Editing a minibinder against a Streptomyces reductase

A tryptophan, with its broad aromatic ring, marked one edge of the binding site on this target, the 3-oxoacyl-[acyl-carrier protein] reductase of Streptomyces. All structures here were modelled, and computation rather than experiment decided whether an edit strengthened binding, weakened it or left it alone.

The target sequence: MVERRWGRIVNIGSVNARAGRTNLVAYSTAKAGLLGLTRSLARELGPYGICVNTVMPGAIQVEAENTLPAQHRARPEDQIKRQCVPRRGRPEDVAALVAFLVGPSASFITGQSVHVDGGWLLH

The starting binder, 70 residues long: SLFIFQFRLRGDRPIIIIVDTDGDPDFLEAAEAILEAVARALEEDNSKRDDEEDFDDDDDDDFDFRIFFH

Here is the predicted structure of the unmutated complex.
């Protein structure tokens, strides 16, 4: 990566899952750590043409949930009330941003952290 | 747990995707689904850039996210 003078690093963090468990101290600490890591790596690696960013997914619907008994998961309408986009998130929602960030068109985006969560953690 | 996925897109473009699940099994499931979707999206992008003469699709690239789970 450094020898090639081109690269992309994307961190996918679990901070939103912790925030859903209502522990604000743990959430704030983890968020600050990811931001610091992202910014420090971006600063160090930028001169080598390497972009470093973090993506924080929200509540993502997975295929396995469709086969589990409903009593083992939160009701979808409760999560939708917590976010701005009135639908459940899907893996493809997050993947679209990641694919863009690692592509050639994202060469001026580095040191950034983006929540892909339908507007959940604005509160 | 920290999972590291390394890709090399066409034209020798190295990519690292790092997933930190912190031992959360619910997030692990979502992360696996996200990484599958990422791999699919990167395969489509790679094919468009190549413009269809070459279907040398290297299935090993799609497999990397499973190897790095520890």
């Amino acid at each position: 990566m450094v020898e090639r003078r081109w690269g992309r690093i994307v961190n996918i963090g679990s901070v939103n899952a912790r925030a859903g468990r209502t522990n604000l101290v743990a959430y704030s600490t983890a968020k600050a750590g990811l931001l610091g890591l992202t910014r420090s790596l971006a600063r160090e690696l930028g001169p080598y043409g390497i972009c470093v960013n973090t993506v924080m997914p929200g509540a993502i619907q997975v295929e396995a949930e469709n086969t589990l008994p409903a009593q083992h998961r939160a009701r979808p309408e409760d999560q939708i009330k917590r976010q701005c986009v009135p639908r459940r998130g899907r893996p493809e929602d997050v993947a679209a941003l990641v694919a863009f960030l690692v592509g050639p068109s994202a060469s001026f985006i580095t040191g950034q952290s983006v929540h892909v969560d339908g507007g959940w953690l604005l509160h | 747990s920290l999972f590291i996925f390394q890709f090399r897109l066409r034209g020798d473009r190295p990519i690292i995707i790092i997933v930190d699940t912190d031992g959360d099994p619910d997030f692990l499931e979502a992360a696996e689904a996200i990484l599958e979707a990422v791999a699919r999206a990167l395969e489509e992008d790679n094919s468009k850039r190549d413009d269809e003469e070459d279907f040398d699709d290297d299935d090993d690239d799609d497999f990397d996210f499973r190897i790095f789970f520890h």

In the starting model, the binder's second strand paired with the target strand running from Arg8 to Ile12, and its near end lay against target Met1, Arg4 and Trp6. An acidic binder loop faced target Arg18 and Arg21, while the binder's first helix covered a mostly nonpolar stretch of the target from Pro91 to Ala99. Each step was made on the best design so far, called the parent, and compared with it.

The first step, A37I, enlarged a helix alanine that rested on target Pro91 and Glu92. The variant outperformed the start in silico and became the parent. Ile37 kept both contacts and reached target Ala95, and among several shifts elsewhere, binder Ala30 met target Ile60. The larger side chain probably filled spare room between the helices.

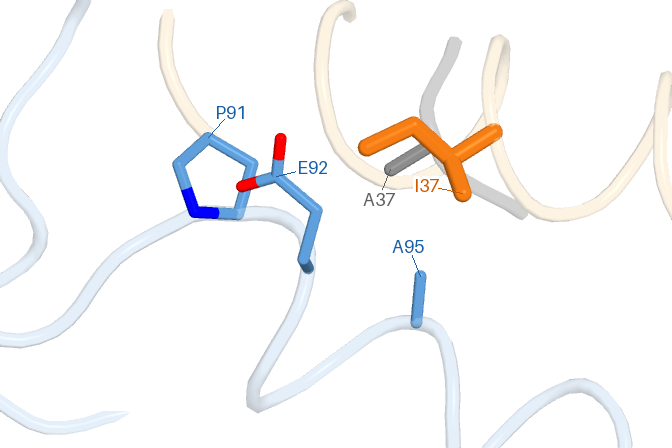
A37I beside target Pro91, Glu92 and Ala95, with the old side chain gray, the new one orange and target residues blue. These views use one predicted model apiece and draw its polar contacts as dashes; only those that persist from model to model count as bonds in the text.

L35K put a charge in place of a helix leucine that only grazed target Ile12. It underperformed the parent by a wide margin. No reliable bound arrangement emerged, so there were no contacts to read. The leucine may have supported the binder's own core, where a charge would be costly.

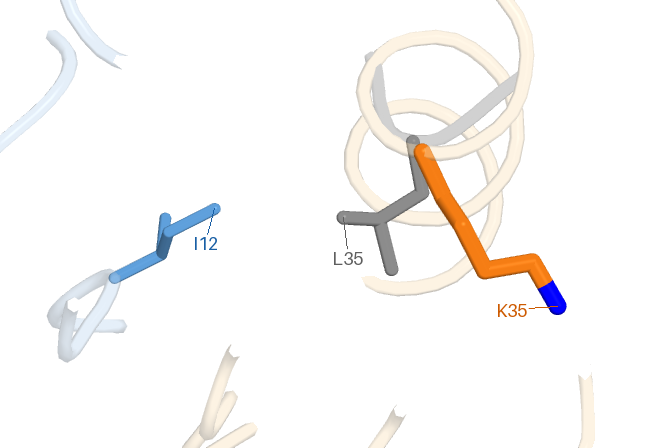
L35K shown with target Ile12.

Next, I34G removed a helix side chain that lay against target Pro91, Val94 and Ala95. In silico this design underperformed badly, and it could not be placed on the target with confidence. Glycine offers almost no nonpolar surface and tends to loosen helices, and either effect could have contributed.

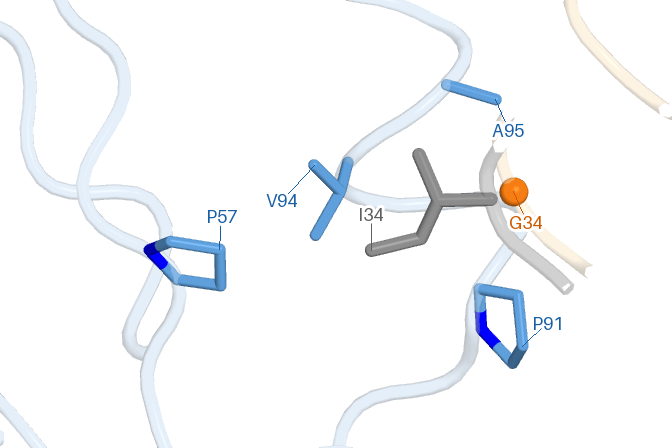
I34G among target Pro57, Pro91, Val94 and Ala95.

Binder Ala30, which touched target Ile60 from the same helix, was changed by A30H. The result underperformed the parent. The histidine contacted target Val62 instead, suggesting that its ring was too bulky for the spot the methyl group had occupied.

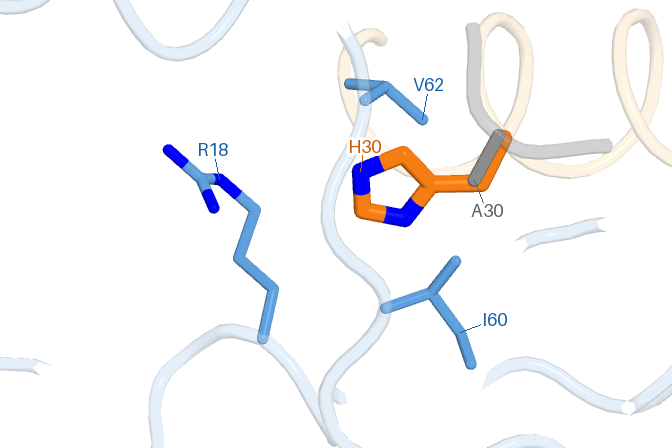
A30H near target Arg18, Ile60 and Val62.

V38T exchanged a methyl group for a hydroxyl on a helix residue that sat against target Ala95 and Val98. It underperformed in silico. Thr38 kept target Val98 and traded Ala95 for Ala99. Since valine and threonine have nearly the same shape, the likely cost was a polar group on a nonpolar surface.

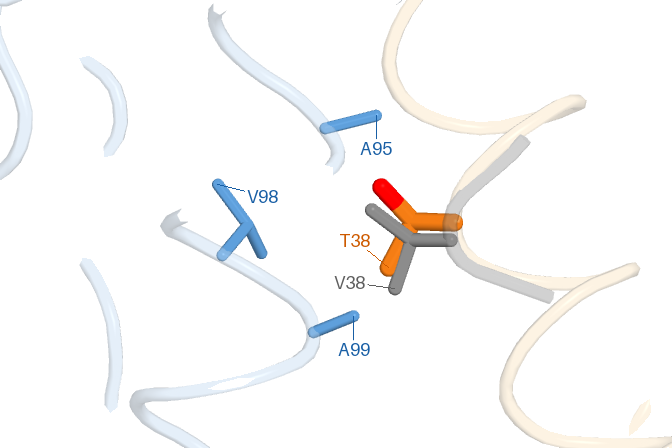
V38T facing target Ala95, Val98 and Ala99.

In the binder's acidic loop, D22L replaced an aspartate that formed a salt bridge with target Arg18. The parent outperformed this variant. Leu22 held the arginine only through a backbone hydrogen bond, and losing a negative charge beside a basic patch plausibly explained the decline.

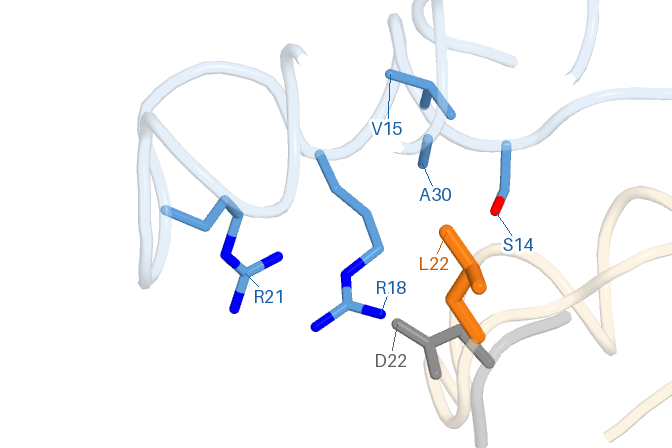
D22L with nearby target residues, including Ser14, Arg18 and Arg21.

E29L made a helix glutamate that leaned on target Val62 nonpolar. This design underperformed its parent. The leucine touched target Ala64 in place of Val62, so it may have surrendered a helpful polar group with no net gain in packing.

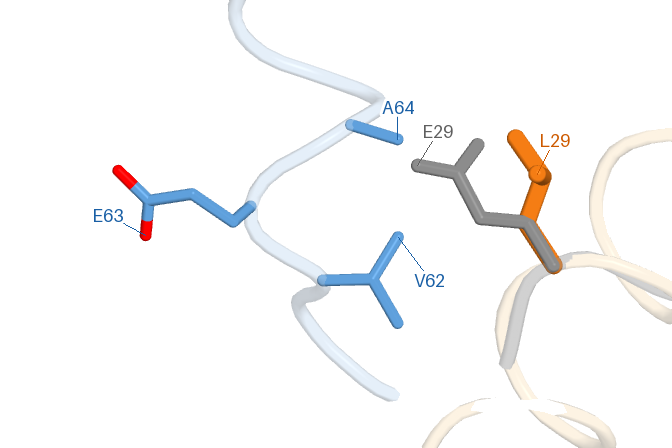
E29L alongside target Val62, Glu63 and Ala64.

I37V trimmed one carbon from the binder isoleucine that spanned target Pro91, Glu92 and Ala95. The shorter version underperformed in silico. Val37 no longer reached Pro91, although binder Ile34 regained a contact with target Pro57. Of alanine, valine and isoleucine, only the last covered the whole patch, which was probably its advantage.

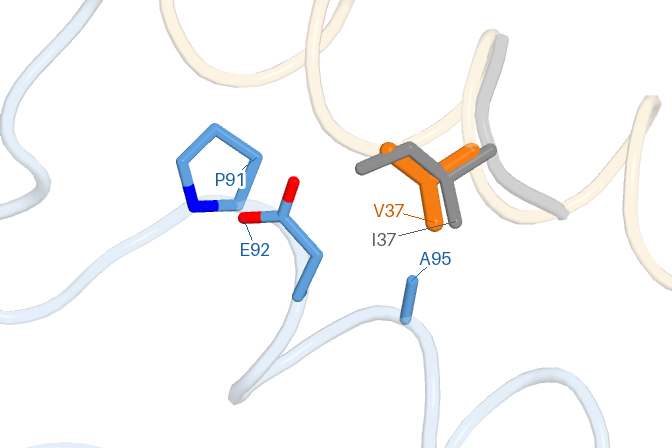
I37V against target Pro91, Glu92 and Ala95.

Farther along the helix, D45E lengthened an aspartate that had no lasting contact with the target. It outperformed the parent and was carried forward with A37I. Glu45 rested on target Pro104. The extra reach may have helped, as may glutamate's greater tendency to form helices.

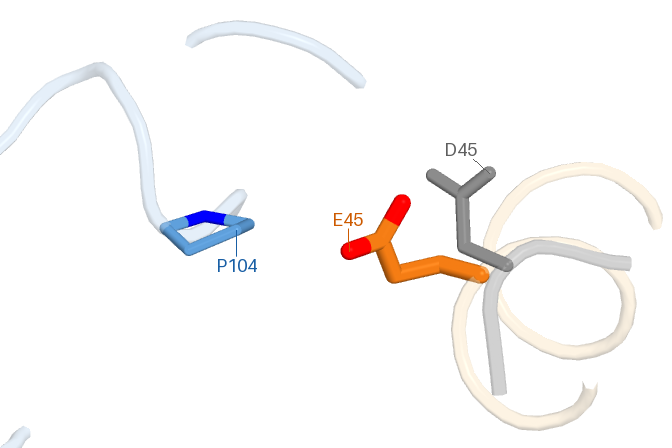
D45E next to target Pro104.

The following step combined L9V and T21Y. Binder Leu9, on the first strand, lay against target Trp6, while Thr21, on the second, brushed target Ser14. Together the edits underperformed severely in silico. Neither new residue kept a steady hold on the target. Lost packing on the tryptophan and a poorly accommodated tyrosine were both possible causes, and the step could not separate them.

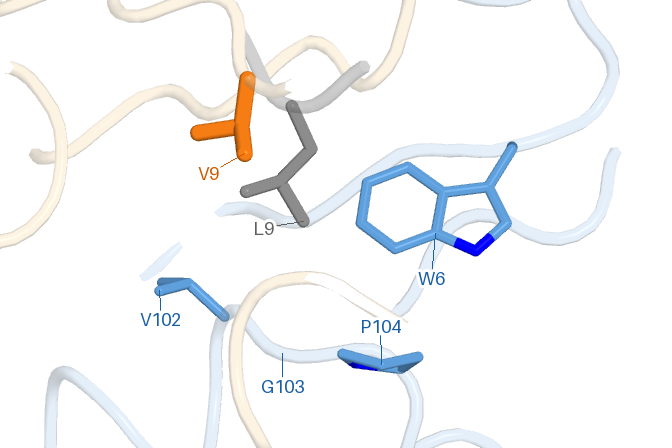
L9V with target Trp6, Val102, Gly103 and Pro104.

D22E lengthened the loop aspartate, which in the current parent's model only skimmed target Ser14. The variant performed about level with the parent and was not kept. Glu22 lightly touched target Ser14 and Arg18, and binder Asp24 gained a salt bridge to target Arg21. Taken with the leucine result, this suggested that charge mattered more here than length.

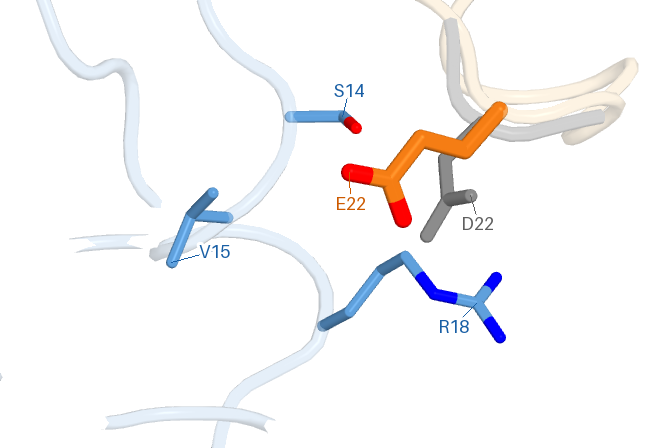
D22E near target Ser14, Val15 and Arg18.

D20E and D26L were made together. Binder Asp20 paired through its backbone with target Ile12 and Ser14, and Asp26, early in the helix, made glancing contact with target Arg18 and Val62. The pair outperformed the parent in silico, and both edits were kept.

Glu20 preserved the strand pairing while adding hydrogen bonds to target Ser14 and a salt bridge to Arg18. Leu26 settled against target Val62, Ala64 and Glu65, and binder Glu29 gained hydrogen bonds to the backbone of target Glu63 and Ala64. A longer acid reaching polar partners and a leucine supplying nonpolar surface were both plausible benefits, but neither was tested alone.

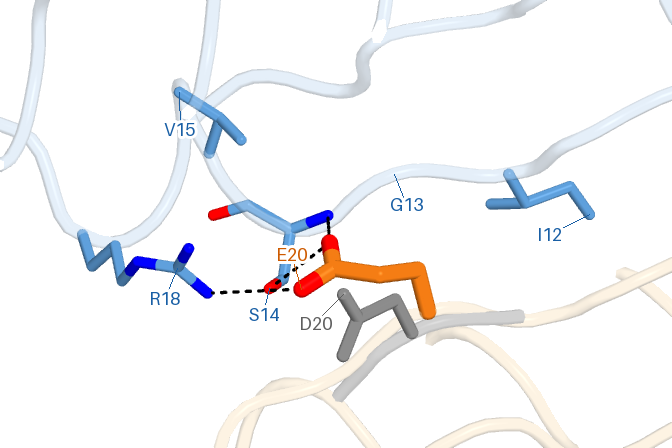
D20E beside target Ile12, Gly13, Ser14, Val15 and Arg18.

At the beginning of the binder's second strand, D12G removed the side chain of an aspartate that lay against target Arg4 and hydrogen-bonded to it through the backbone. This underperformed the new parent. Gly12 retained the hydrogen bond but lost the packing, hinting that the backbone bond alone was not enough.

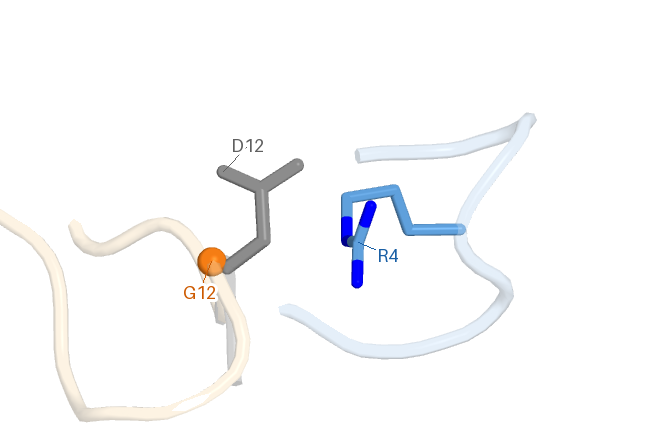
D12G shown with target Arg4.

D12T offered a small, uncharged polar residue in place of that same partner of target Arg4. In silico, the parent outperformed it. Thr12 made no persistent target contact, and binder Phe27 lost its contact with target Ala17. Polarity alone apparently could not substitute for aspartate.

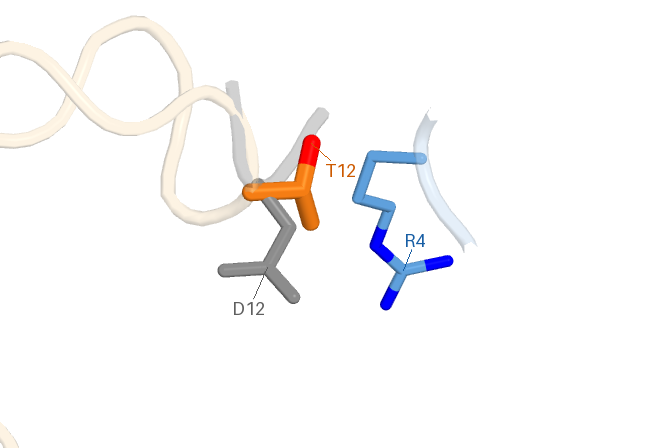
D12T beside target Arg4.

Another step joined I16R with A41L. Binder Ile16 touched target Met1 and paired through its backbone with Arg8 and Val10, whereas Ala41, in the helix, had no stable target contact. The combination underperformed heavily. Arg16 kept the pairing but lost Met1, Leu41 reached target Ala99, and binder Leu9 came away from target Trp6. A positive charge near the target's arginines may have been unfavorable, though a cost from Leu41 could not be excluded.

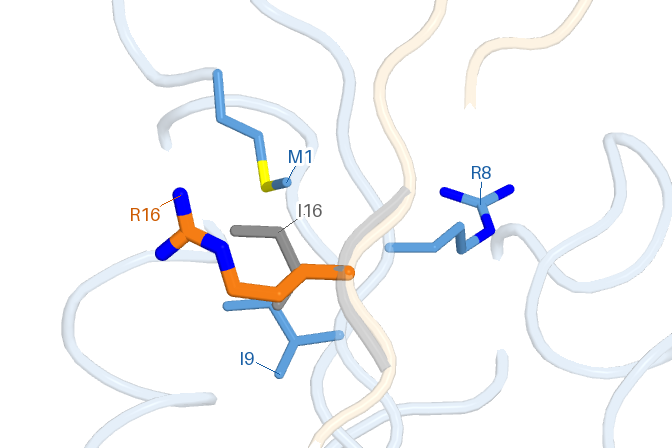
I16R, from the variant with A41L, near target Met1, Arg8 and Ile9.

I16R was then paired with A33E, changing both the isoleucine on target Met1 and a helix alanine on target Pro91. The design underperformed in silico by a large margin. Glu33 still touched Pro91, while the contacts from binder position 16 to Met1 and from Leu9 to target Trp6 disappeared again. The repeated pattern cast suspicion on the shared arginine, although it was never tried by itself.

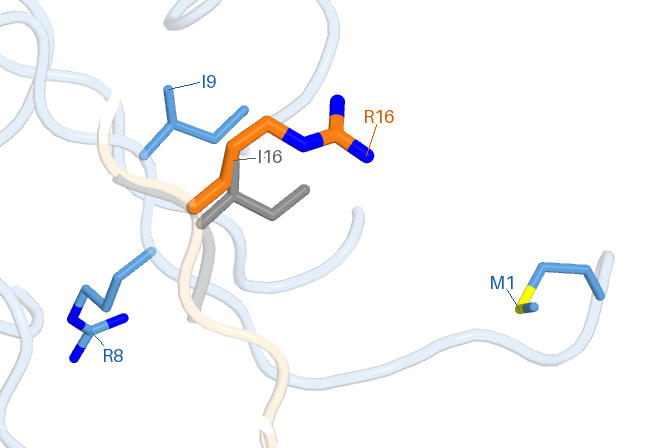
I16R, from the variant with A33E, near target Met1, Arg8 and Ile9.

I67W placed a large ring in the binder's second helix, where the isoleucine had no regular contact with the target. It roughly matched the parent in silico and was not adopted. Binder Pro14 picked up target Trp6, but Trp67 itself stayed clear of the target, which probably explained the lack of effect.

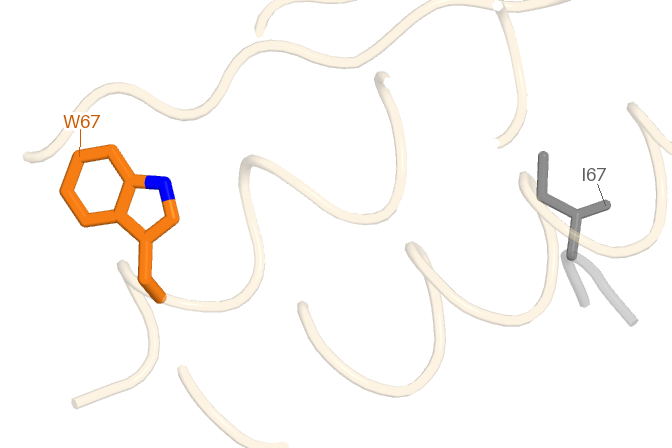
I67W, with the old binder laid onto the new pose and no target residue close enough to draw.

D12I substituted a branched, nonpolar side chain for the aspartate that packed against and hydrogen-bonded to target Arg4. It greatly underperformed the parent. The isoleucine still touched Arg4 but lost the hydrogen bond, and binder Leu9 and Phe27 parted from target Trp6 and Ala17, respectively. No replacement tried here kept both interactions with the arginine, and all removed a charge that probably complemented it.

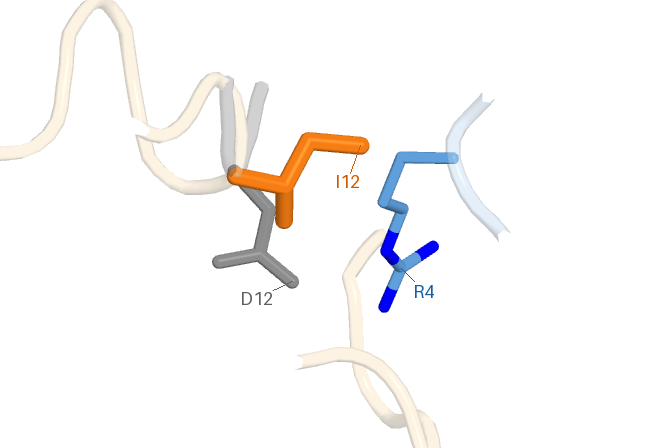
D12I next to target Arg4.

L35A shortened the helix leucine that made only faint contact with target Ile12. The parent outperformed it by far. Ala35 had no steady target contact, and binder Leu9 and Phe27 lost target Trp6 and Ala17, despite gains elsewhere. Direct contacts did not explain so large a drop. With both lysine and alanine faring poorly, the leucine likely helped hold the binder's helix against its own strands.

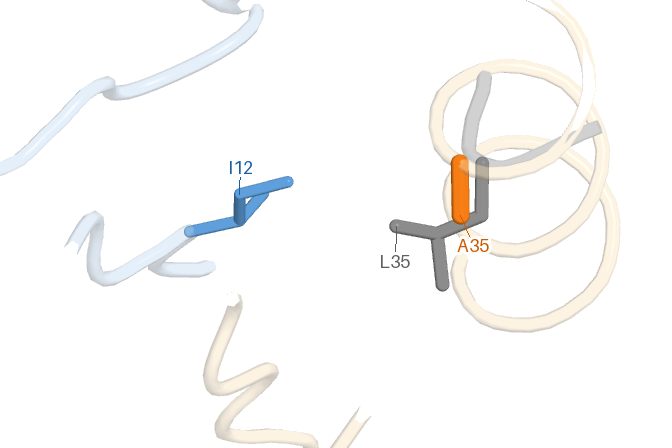
L35A shown with target Ile12.

The best design overall carried A37I, D45E, D20E and D26L. It far outperformed the start in silico, and its interface was predicted with confidence.

The final sequence: SLFIFQFRLRGDRPIIIIVETDGDPLFLEAAEAILEIVARALEEENSKRDDEEDFDDDDDDDFDFRIFFH

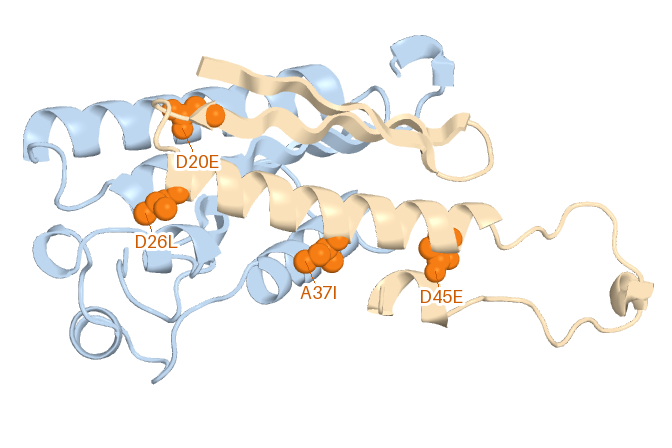
The final complex, with the target pale blue, the binder pale orange and side chains that differ from the start as orange spheres.

For this target, the predictions favored a binder strand paired along target Arg8 to Ser14, with an acid near each end: Asp12 by target Arg4 and Glu20 by target Arg18. They also favored keeping an acid at binder position 22. Nonpolar Leu9 and Ile16 covered target Trp6 and Met1, although the evidence for them, as for Glu20 and Leu26, came only from paired edits.

On the binder helix, the preferred designs set Ile34, Ile37 and Val38 against the target surface from Pro91 to Val98. They placed Leu26, Glu29 and a small Ala30 along target Ile60 to Glu65, and kept Leu35 as a probable internal support. Glutamate was preferred to aspartate at binder position 45, though its contact with target Pro104 did not persist in the final model. The predictions argued against shrinking the helix's large nonpolar residues or making them polar, crowding position 30, removing the acids at positions 12, 22 and 29, and probably placing arginine at position 16.